User: The target is a bacterial thioredoxin domain-containing protein.

Target sequence: MQTSDHVFPEWDVSRWFNTDHALRLADLRGQVVLVEAFQMLCPGCVSYALPMARKVHQLFGAQGVAVIGLHTVFEHHSAMQPHALEVFLHEYQIRFPVGVDAPLEGSTTPTTMARWQLQGTPSTLLIDKAGRLRAHHFGSIDELQLGVVLGQLLSEGVPSGDAAPLPGAASSSACGEQACAAPGASKPS

Starting minibinder sequence: QDEEIRKLQMEIIDVLKEMKNSKNPRLREYYKRYVKFFKFFVKNEADVEVYKDLLELFRKILKSFQ

Predicted structure:
């Protein structure tokens, strides 16, 4: 879906930490939102993504970036229950709000992960001041490039801001290294 | 059930010792964090499924550096 005209769908969170009330993306309009989807025992989350998210929270929070952690457990469920997450957040000094992705009946994949089609953890999503998805990345992110994109999104004062590439432009990049093949089609060499 | 938990705990301790004594500083860093979680679960008398999940995870982490 081209998302420049559409607000990004809400998360489904069963429990919140580090906030006085349940948060909705709709409540964050006017702010740039960075969502960090993570699992507390995921090595990449611990080594790269959460330290990055903490830096963004510290450096950009007063400038209008809301950092939200989403604990979206799709494996090793017994070891990553909310009571263990609470201890983890304290030990790792995570102070931004964190929501527990709501379980999805009959699935090992929780509700928001399925809704947002996350590939795994860590995943970073950037949502602009109007609530539109502007970036979605699975894996580690270059922090300098992230800072540039955040600055662009923060500078937007009108609905038609051009801080990031158009969603269609990202689609057209399918002709890059991976060739111009439809999903699941054979690639030209 | 209690005997199975004790066996799993001992296996986890062995994997954690291997992380602790590793020449790789990233594994030693993971040891520091994961030993705290292991102690938390032992103190709170976690059930057998928690220890199965921990052992599987810790073995995967250790193997990824070999």
């Amino acid at each position: 879906m081209q998302t420049s005209d559409h607000v990004f769908p809400e998360w489904d969170v069963s429990r919140w930490f580090n906030t006085d009330h349940a948060l909705r993306l709709a409540d964050l309009r006017g702010q740039v939102v960075l969502v960090e989807a993570f699992q507390m025992l995921c090595p990449g989350c611990v080594s790269y993504a959460l330290p990055m998210a903490r830096k963004v929270h510290q450096l950009f929070g007063a400038q209008g970036v809301a950092v939200i952690g989403l604990h979206t457990v799709f494996e090793h469920h017994s070891a990553m229950q909310p009571h263990a997450l609470e201890v983890f957040l304290h030990e790792y000094q995570i102070r931004f709000p964190v929501g527990v992705d709501a379980p999805l009946e009959g699935s090992t994949t929780p509700t928001t992960m399925a809704r947002w089609q996350l590939q795994g953890t860590p995943s970073t999503l950037l949502i602009d001041k109007a609530g539109r998805l502007r970036a979605h990345h699975f894996g580690s992110i270059d922090e300098l490039q992230l800072g540039v994109v955040l600055g662009q999104l923060l500078s937007e004062g009108v609905p038609s801001g051009d801080a990031a590439p158009l969603p269609g432009a990202a689609s057209s990049s399918a002709c890059g290294e991976q060739a111009c093949a439809a999903p699941g089609a054979s690639k030209p060499s | 059930q209690d005997e199975e938990i004790r066996k799993l705990q001992m296996e986890i301790i062995d994997v954690l010792k291997e992380m602790k004594n590793s020449k790789n500083p990233r594994l030693r860093e993971y040891y520091k964090r994961y030993v705290k979680f292991f102690k938390f679960f032992v103190k709170n008398e976690a059930d057998v499924e928690v220890y199965k999940d921990l052992l599987e995870l810790f073995r995967k982490i250790l193997k990824s550096f070999q």

Expert: All structures and binding effects discussed here are predictions; none come from measurements.

User: How would binding shift if the binder took on E49W and L54A?

Expert: It would likely weaken. In the binder's third helix, E49 grazes target S78 and L54 rests against target A79. Alanine may leave a gap, or tryptophan may crowd its neighbours, but the variant has no reliable pose to show either. The starting sequence remains the working design.

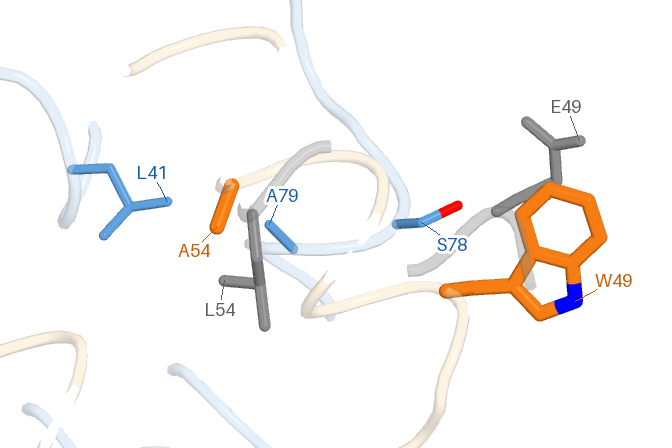
E49W and L54A near target L41, S78 and A79, with old side chains gray, new ones orange and target residues blue. These views use one predicted model apiece and draw its polar contacts as dashes; the description keeps to bonds found in a majority of the models.

User: Would D53E be a step backward for this binder?

Expert: Yes, predicted binding worsens, so D53 stays. It lies against target H76 and hydrogen-bonds to both the backbone and side chain of target S78. Glutamate's placement is uncertain, but since it keeps the charge, its extra length may be what fits poorly.

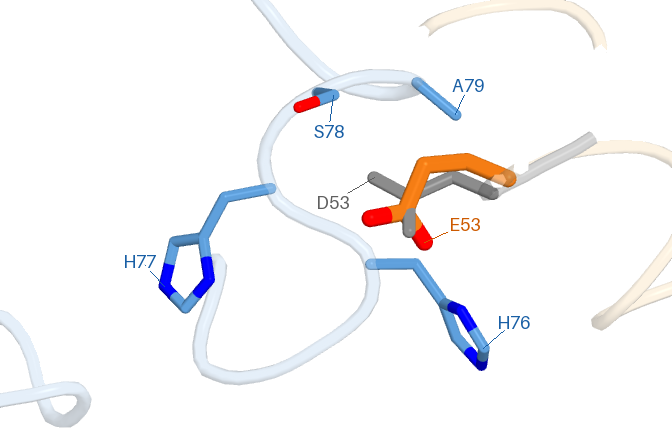
D53E beside target H76, H77, S78 and A79.

User: What happens to affinity when E49A is introduced?

Expert: Predicted affinity holds steady. Glutamate and alanine both just brush target S78, suggesting that this side chain contributes little. The working design keeps E49.

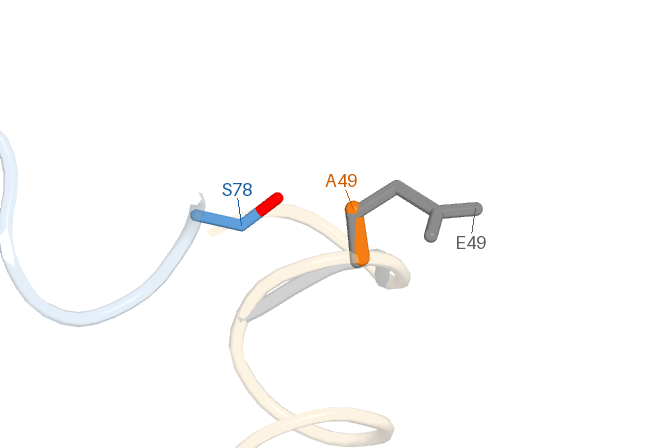
E49A beside target S78, with the old binder overlaid on the new pose.

User: Do F37W and D53K strengthen the binder's hold?

Expert: No, modelled binding gets weaker, and neither is kept. F37, in the binder's second helix, nestles against hydrophobic target residues M40, L41 and F88. Tryptophan may be too bulky there, while lysine may forfeit D53's hydrogen bonds to target S78. The variant cannot be placed confidently, and either swap could be responsible.

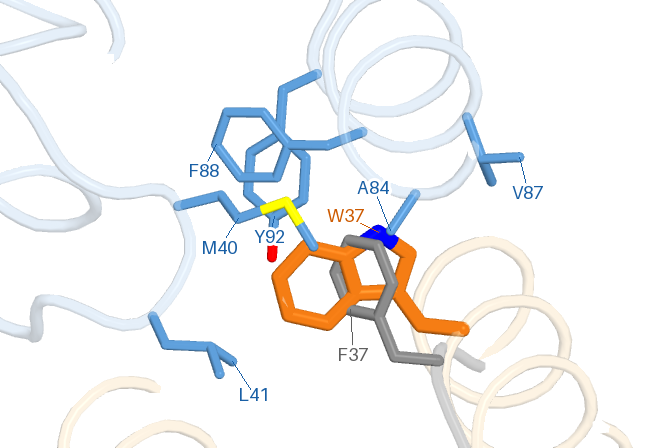
F37W among target M40, L41, A84, V87, F88 and Y92.

User: How would binding shift with K36S and F41M?

Expert: It would likely weaken, so both are dropped. Binder K36 forms a salt bridge with target E91, and binder F41 covers target A79 and A84. No dependable pose emerges, though serine lacks the charge for that bridge and methionine lacks the flat ring.

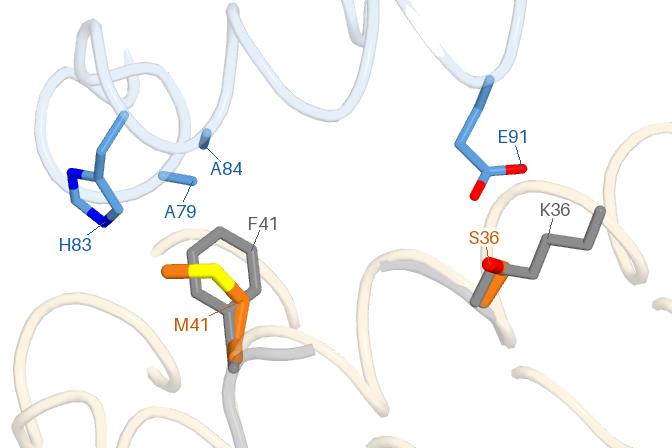
K36S and F41M with target A79, H83, A84 and E91.

User: Would K60I set the binder back?

Expert: Yes, computed binding worsens, and K60 stays. The lysine only skims target H76, and the variant's position is unresolved, so the contacts do not explain the loss.

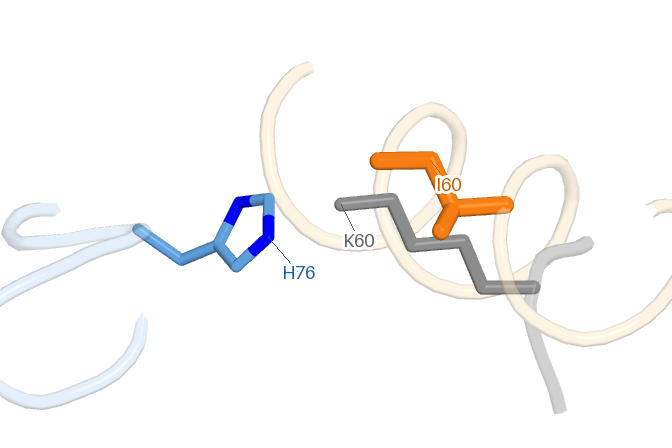
K60I near target H76.

User: What happens to affinity with V50H and L54Y?

Expert: Affinity is predicted to fall, and neither carries forward. Binder V50 sits against target S78 and A79, with binder L54 also meeting A79. Larger, more polar rings may fit this loop poorly, although there is no trustworthy pose to confirm it.

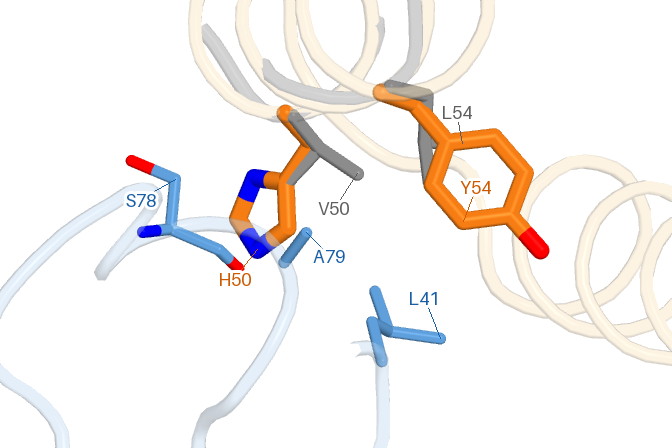
V50H and L54Y near target L41, S78 and A79, with the variant overlaid on the earlier pose.

User: Do K36E and F37M tighten the hold on the target?

Expert: No, binding is expected to weaken, so the working design is unchanged. Glutamate puts a negative charge where lysine pairs with target E91, and methionine removes the ring lying against target M40, L41 and F88. Repulsion and poorer packing are both plausible, but the new arrangement is uncertain.

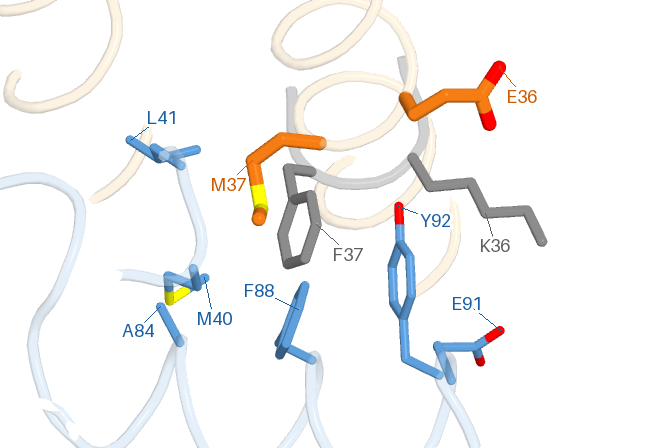
K36E and F37M with target M40, L41, A84, F88, E91 and Y92.

User: How would binding shift if the binder took on K60D?

Expert: It would probably not shift. Lysine's glancing touch on target H76 gives way to no lasting contact. Positive charge seems dispensable here, so its removal is unlikely to explain the K60I result. The working design retains K60.

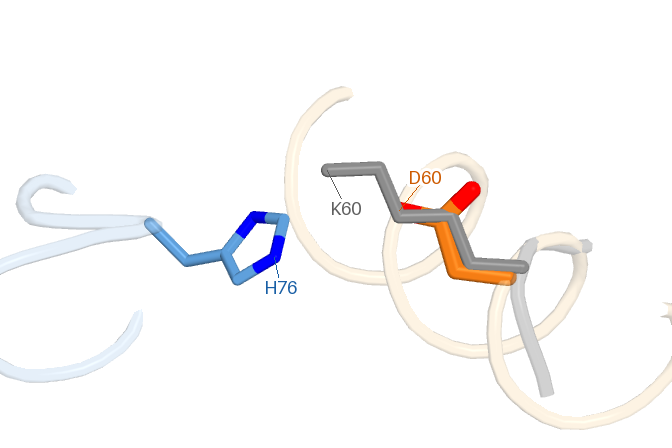
K60D near target H76, with the old binder overlaid on the new pose.

User: Would Y30L be a step backward?

Expert: No, it is a predicted step forward, and L30 joins the working design. In the second helix, tyrosine leans on target P43 and hydrogen-bonds to target S47. Leucine gives up that bond but touches both P43 and V46 on the target, suggesting that nonpolar fit matters more at this spot.

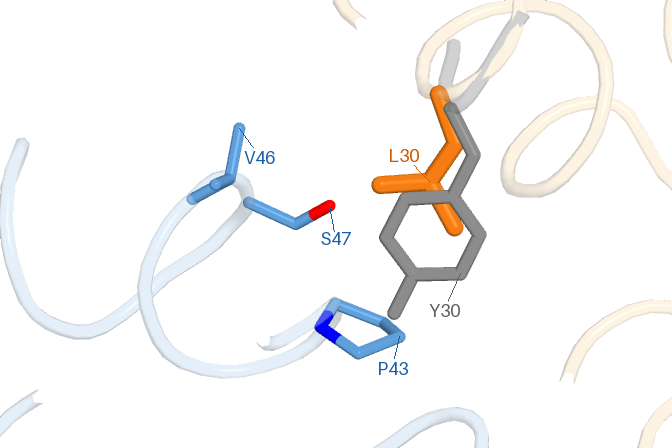
Y30L with target P43, V46 and S47, with the old binder overlaid on the new pose.

User: What happens to affinity when F40Y is introduced?

Expert: Predicted affinity rises sharply, and Y40 is kept. In the working design, the second helix's F40 lies against target A84 and V87. Tyrosine preserves those contacts while also pressing against target H83 and hydrogen-bonding to it. The added hydroxyl probably supplies a polar partner without costing any ring packing.

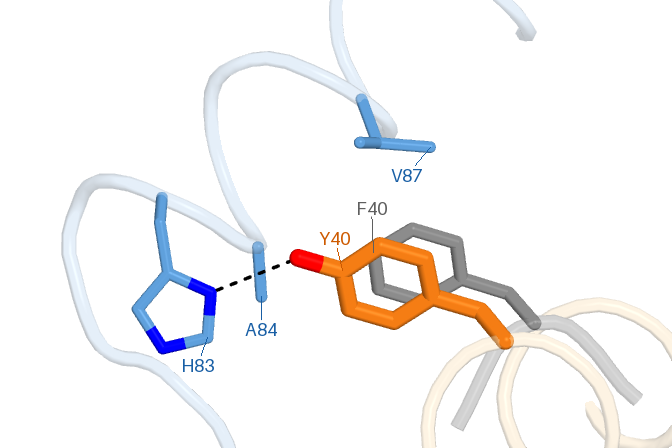
F40Y beside target H83, A84 and V87.

User: Does F41S strengthen the binder's hold?

Expert: No, modelled binding gets far weaker, so F41 stays. Its ring covers target A79 and A84, whereas serine makes no stable contact. Elsewhere, binder F37 loses target F88, and binder E49 and V50 lose their backbone hydrogen bonds to target S78. New contacts from binder R26 to target E177 and binder F37 to target A84 apparently cannot compensate. The ring may help seat its neighbours.

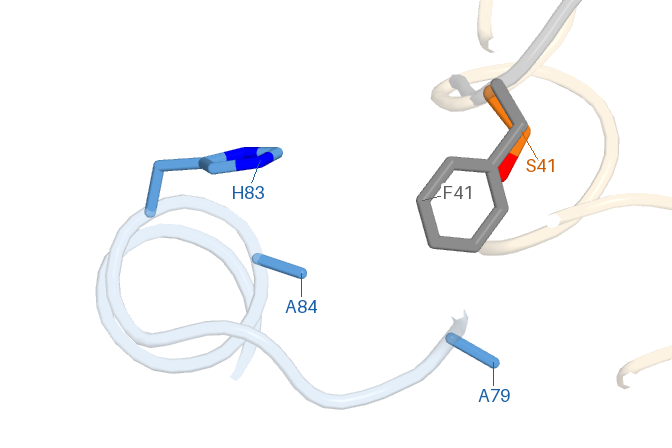
F41S beside target A79, H83 and A84.

User: How would binding shift with Y40F and V50I?

Expert: It would likely weaken greatly, and both are discarded. Y40F removes the hydroxyl that bonds to target H83, undoing an earlier large gain. Binder V50 touches target S78 and bonds to it through the backbone, so the bulkier isoleucine might also interfere. The variant has no reliable pose, and V50I's share is unknown.

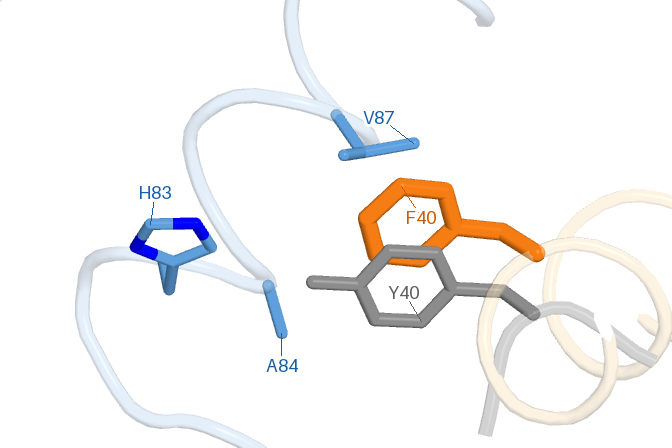
Y40F beside target H83, A84 and V87.

User: Would E29F and R33V set the binder back?

Expert: No, they bring a large predicted advance, and both enter the working design. In the second helix, E29 has no lasting target contact, while F29 settles against target V46 and S47. Binder R33 touches target V46 and Y92 and hydrogen-bonds to the latter; V33 keeps only the packing against Y92. Binder L30 also lets go of target V46, and binder R26 gains contact with target E177. The new ring may take over covering V46 as valine makes room, but neither swap can be credited alone.

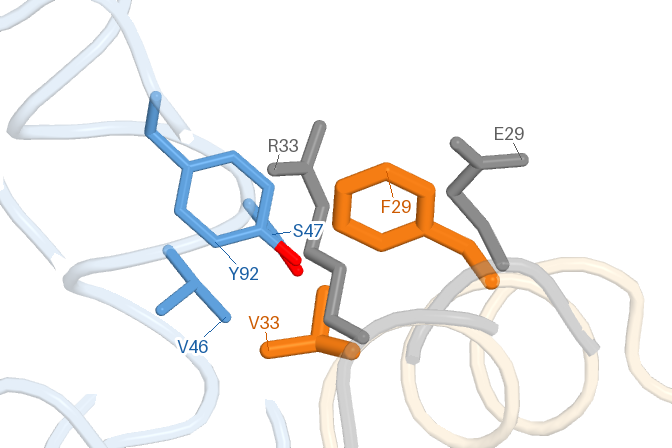
E29F and R33V with target V46, S47 and Y92.

User: What happens to affinity with E49Q?

Expert: Computed affinity holds steady, so E49 remains. Both residues hydrogen-bond to target S78 through their backbone, which needs no particular side chain. Glutamine adds packing against that serine, to no evident benefit.

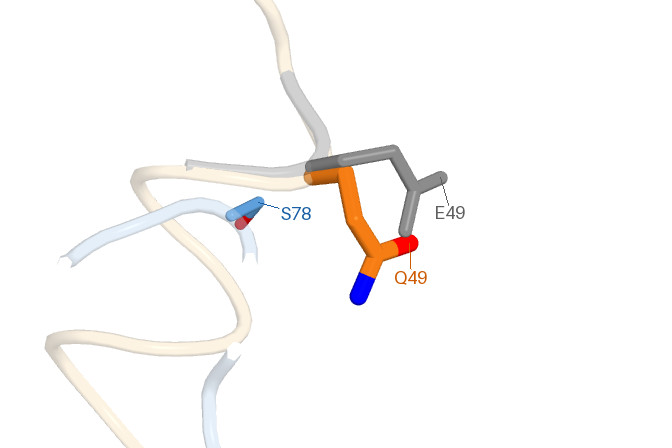
E49Q beside target S78.

User: Do R26P and D53E strengthen the hold on the target?

Expert: No, predicted binding gets much weaker, and neither is kept. Binder R26 hydrogen-bonds to target Y48 and forms a salt bridge with target E177; proline loses both and may distort the second helix. Binder E53 bonds to target H76 instead of S78. Binder V50 also loses its backbone bond to target S78, and binder F65 its contact with target E177. D53E is unfavorable alone in the starting design, so proline need not explain the whole loss.

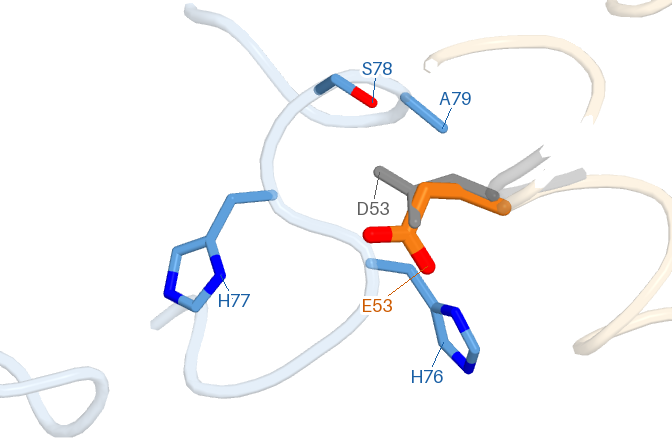
D53E with target H76, H77, S78 and A79.

User: How would binding shift if the binder took on R26L?

Expert: It would probably not shift. Leucine trades arginine's contacts with target Y48 and E177 for packing against target Q178. Binder D53 gains a backbone hydrogen bond to target H76, while binder F65 leaves target E177. Arginine's polar contacts therefore look replaceable, though the working design keeps R26.

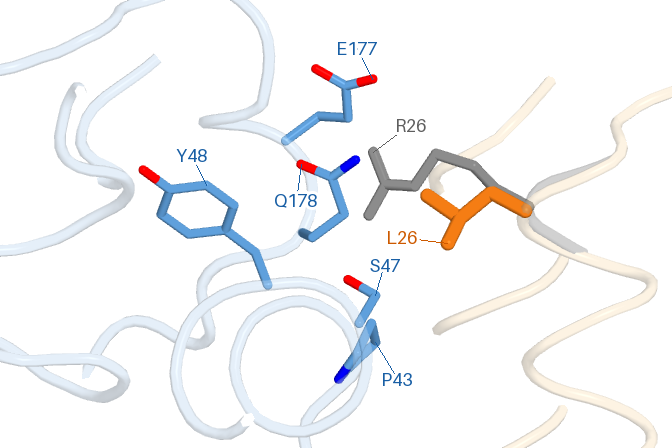
R26L with target P43, S47, Y48, E177 and Q178.

User: Which design comes out best overall?

Expert: The one carrying E29F, Y30L, R33V and F40Y. It has a confidently modelled interface and is predicted to bind far better than the start.

Final sequence: QDEEIRKLQMEIIDVLKEMKNSKNPRLRFLYKVYVKFFKYFVKNEADVEVYKDLLELFRKILKSFQ

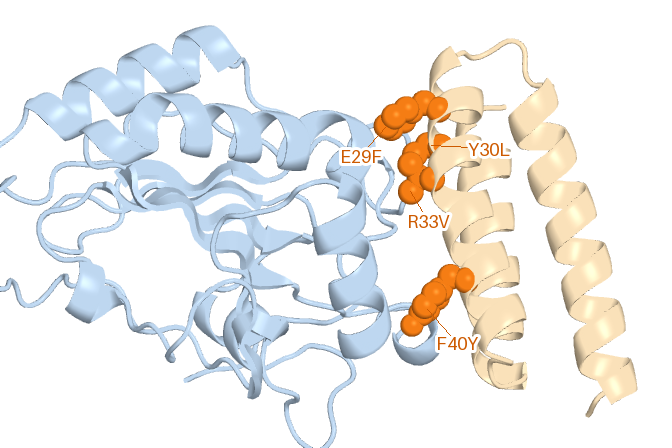
The whole final complex, with the target pale blue, the binder pale orange and the side chains changed by E29F, Y30L, R33V and F40Y as orange spheres.

User: What does this target want from a binder?

Expert: The predictions favor a largely hydrophobic face on the binder's second helix. That means leucine at 30 against target P43, and phenylalanine at 29 paired with valine at 33 across target V46, S47 and Y92. They favor keeping binder F37 against target M40, V87 and F88, and binder F41 over target A79 and A84. Position 40 does better with tyrosine, whose hydroxyl can reach target H83.

On the third helix, they favor the short aspartate at 53 beside target H76 and S78. Binder K36, opposite target E91, and the aliphatic V50 and L54 also look worth keeping, although their evidence, like that for F37, comes only from paired swaps.

Binder positions 26, 49 and 60 tolerate some substitutions without predicted gain. The predictions argue against isoleucine at 60, lengthening D53, shrinking F41 to serine or removing the hydroxyl from Y40.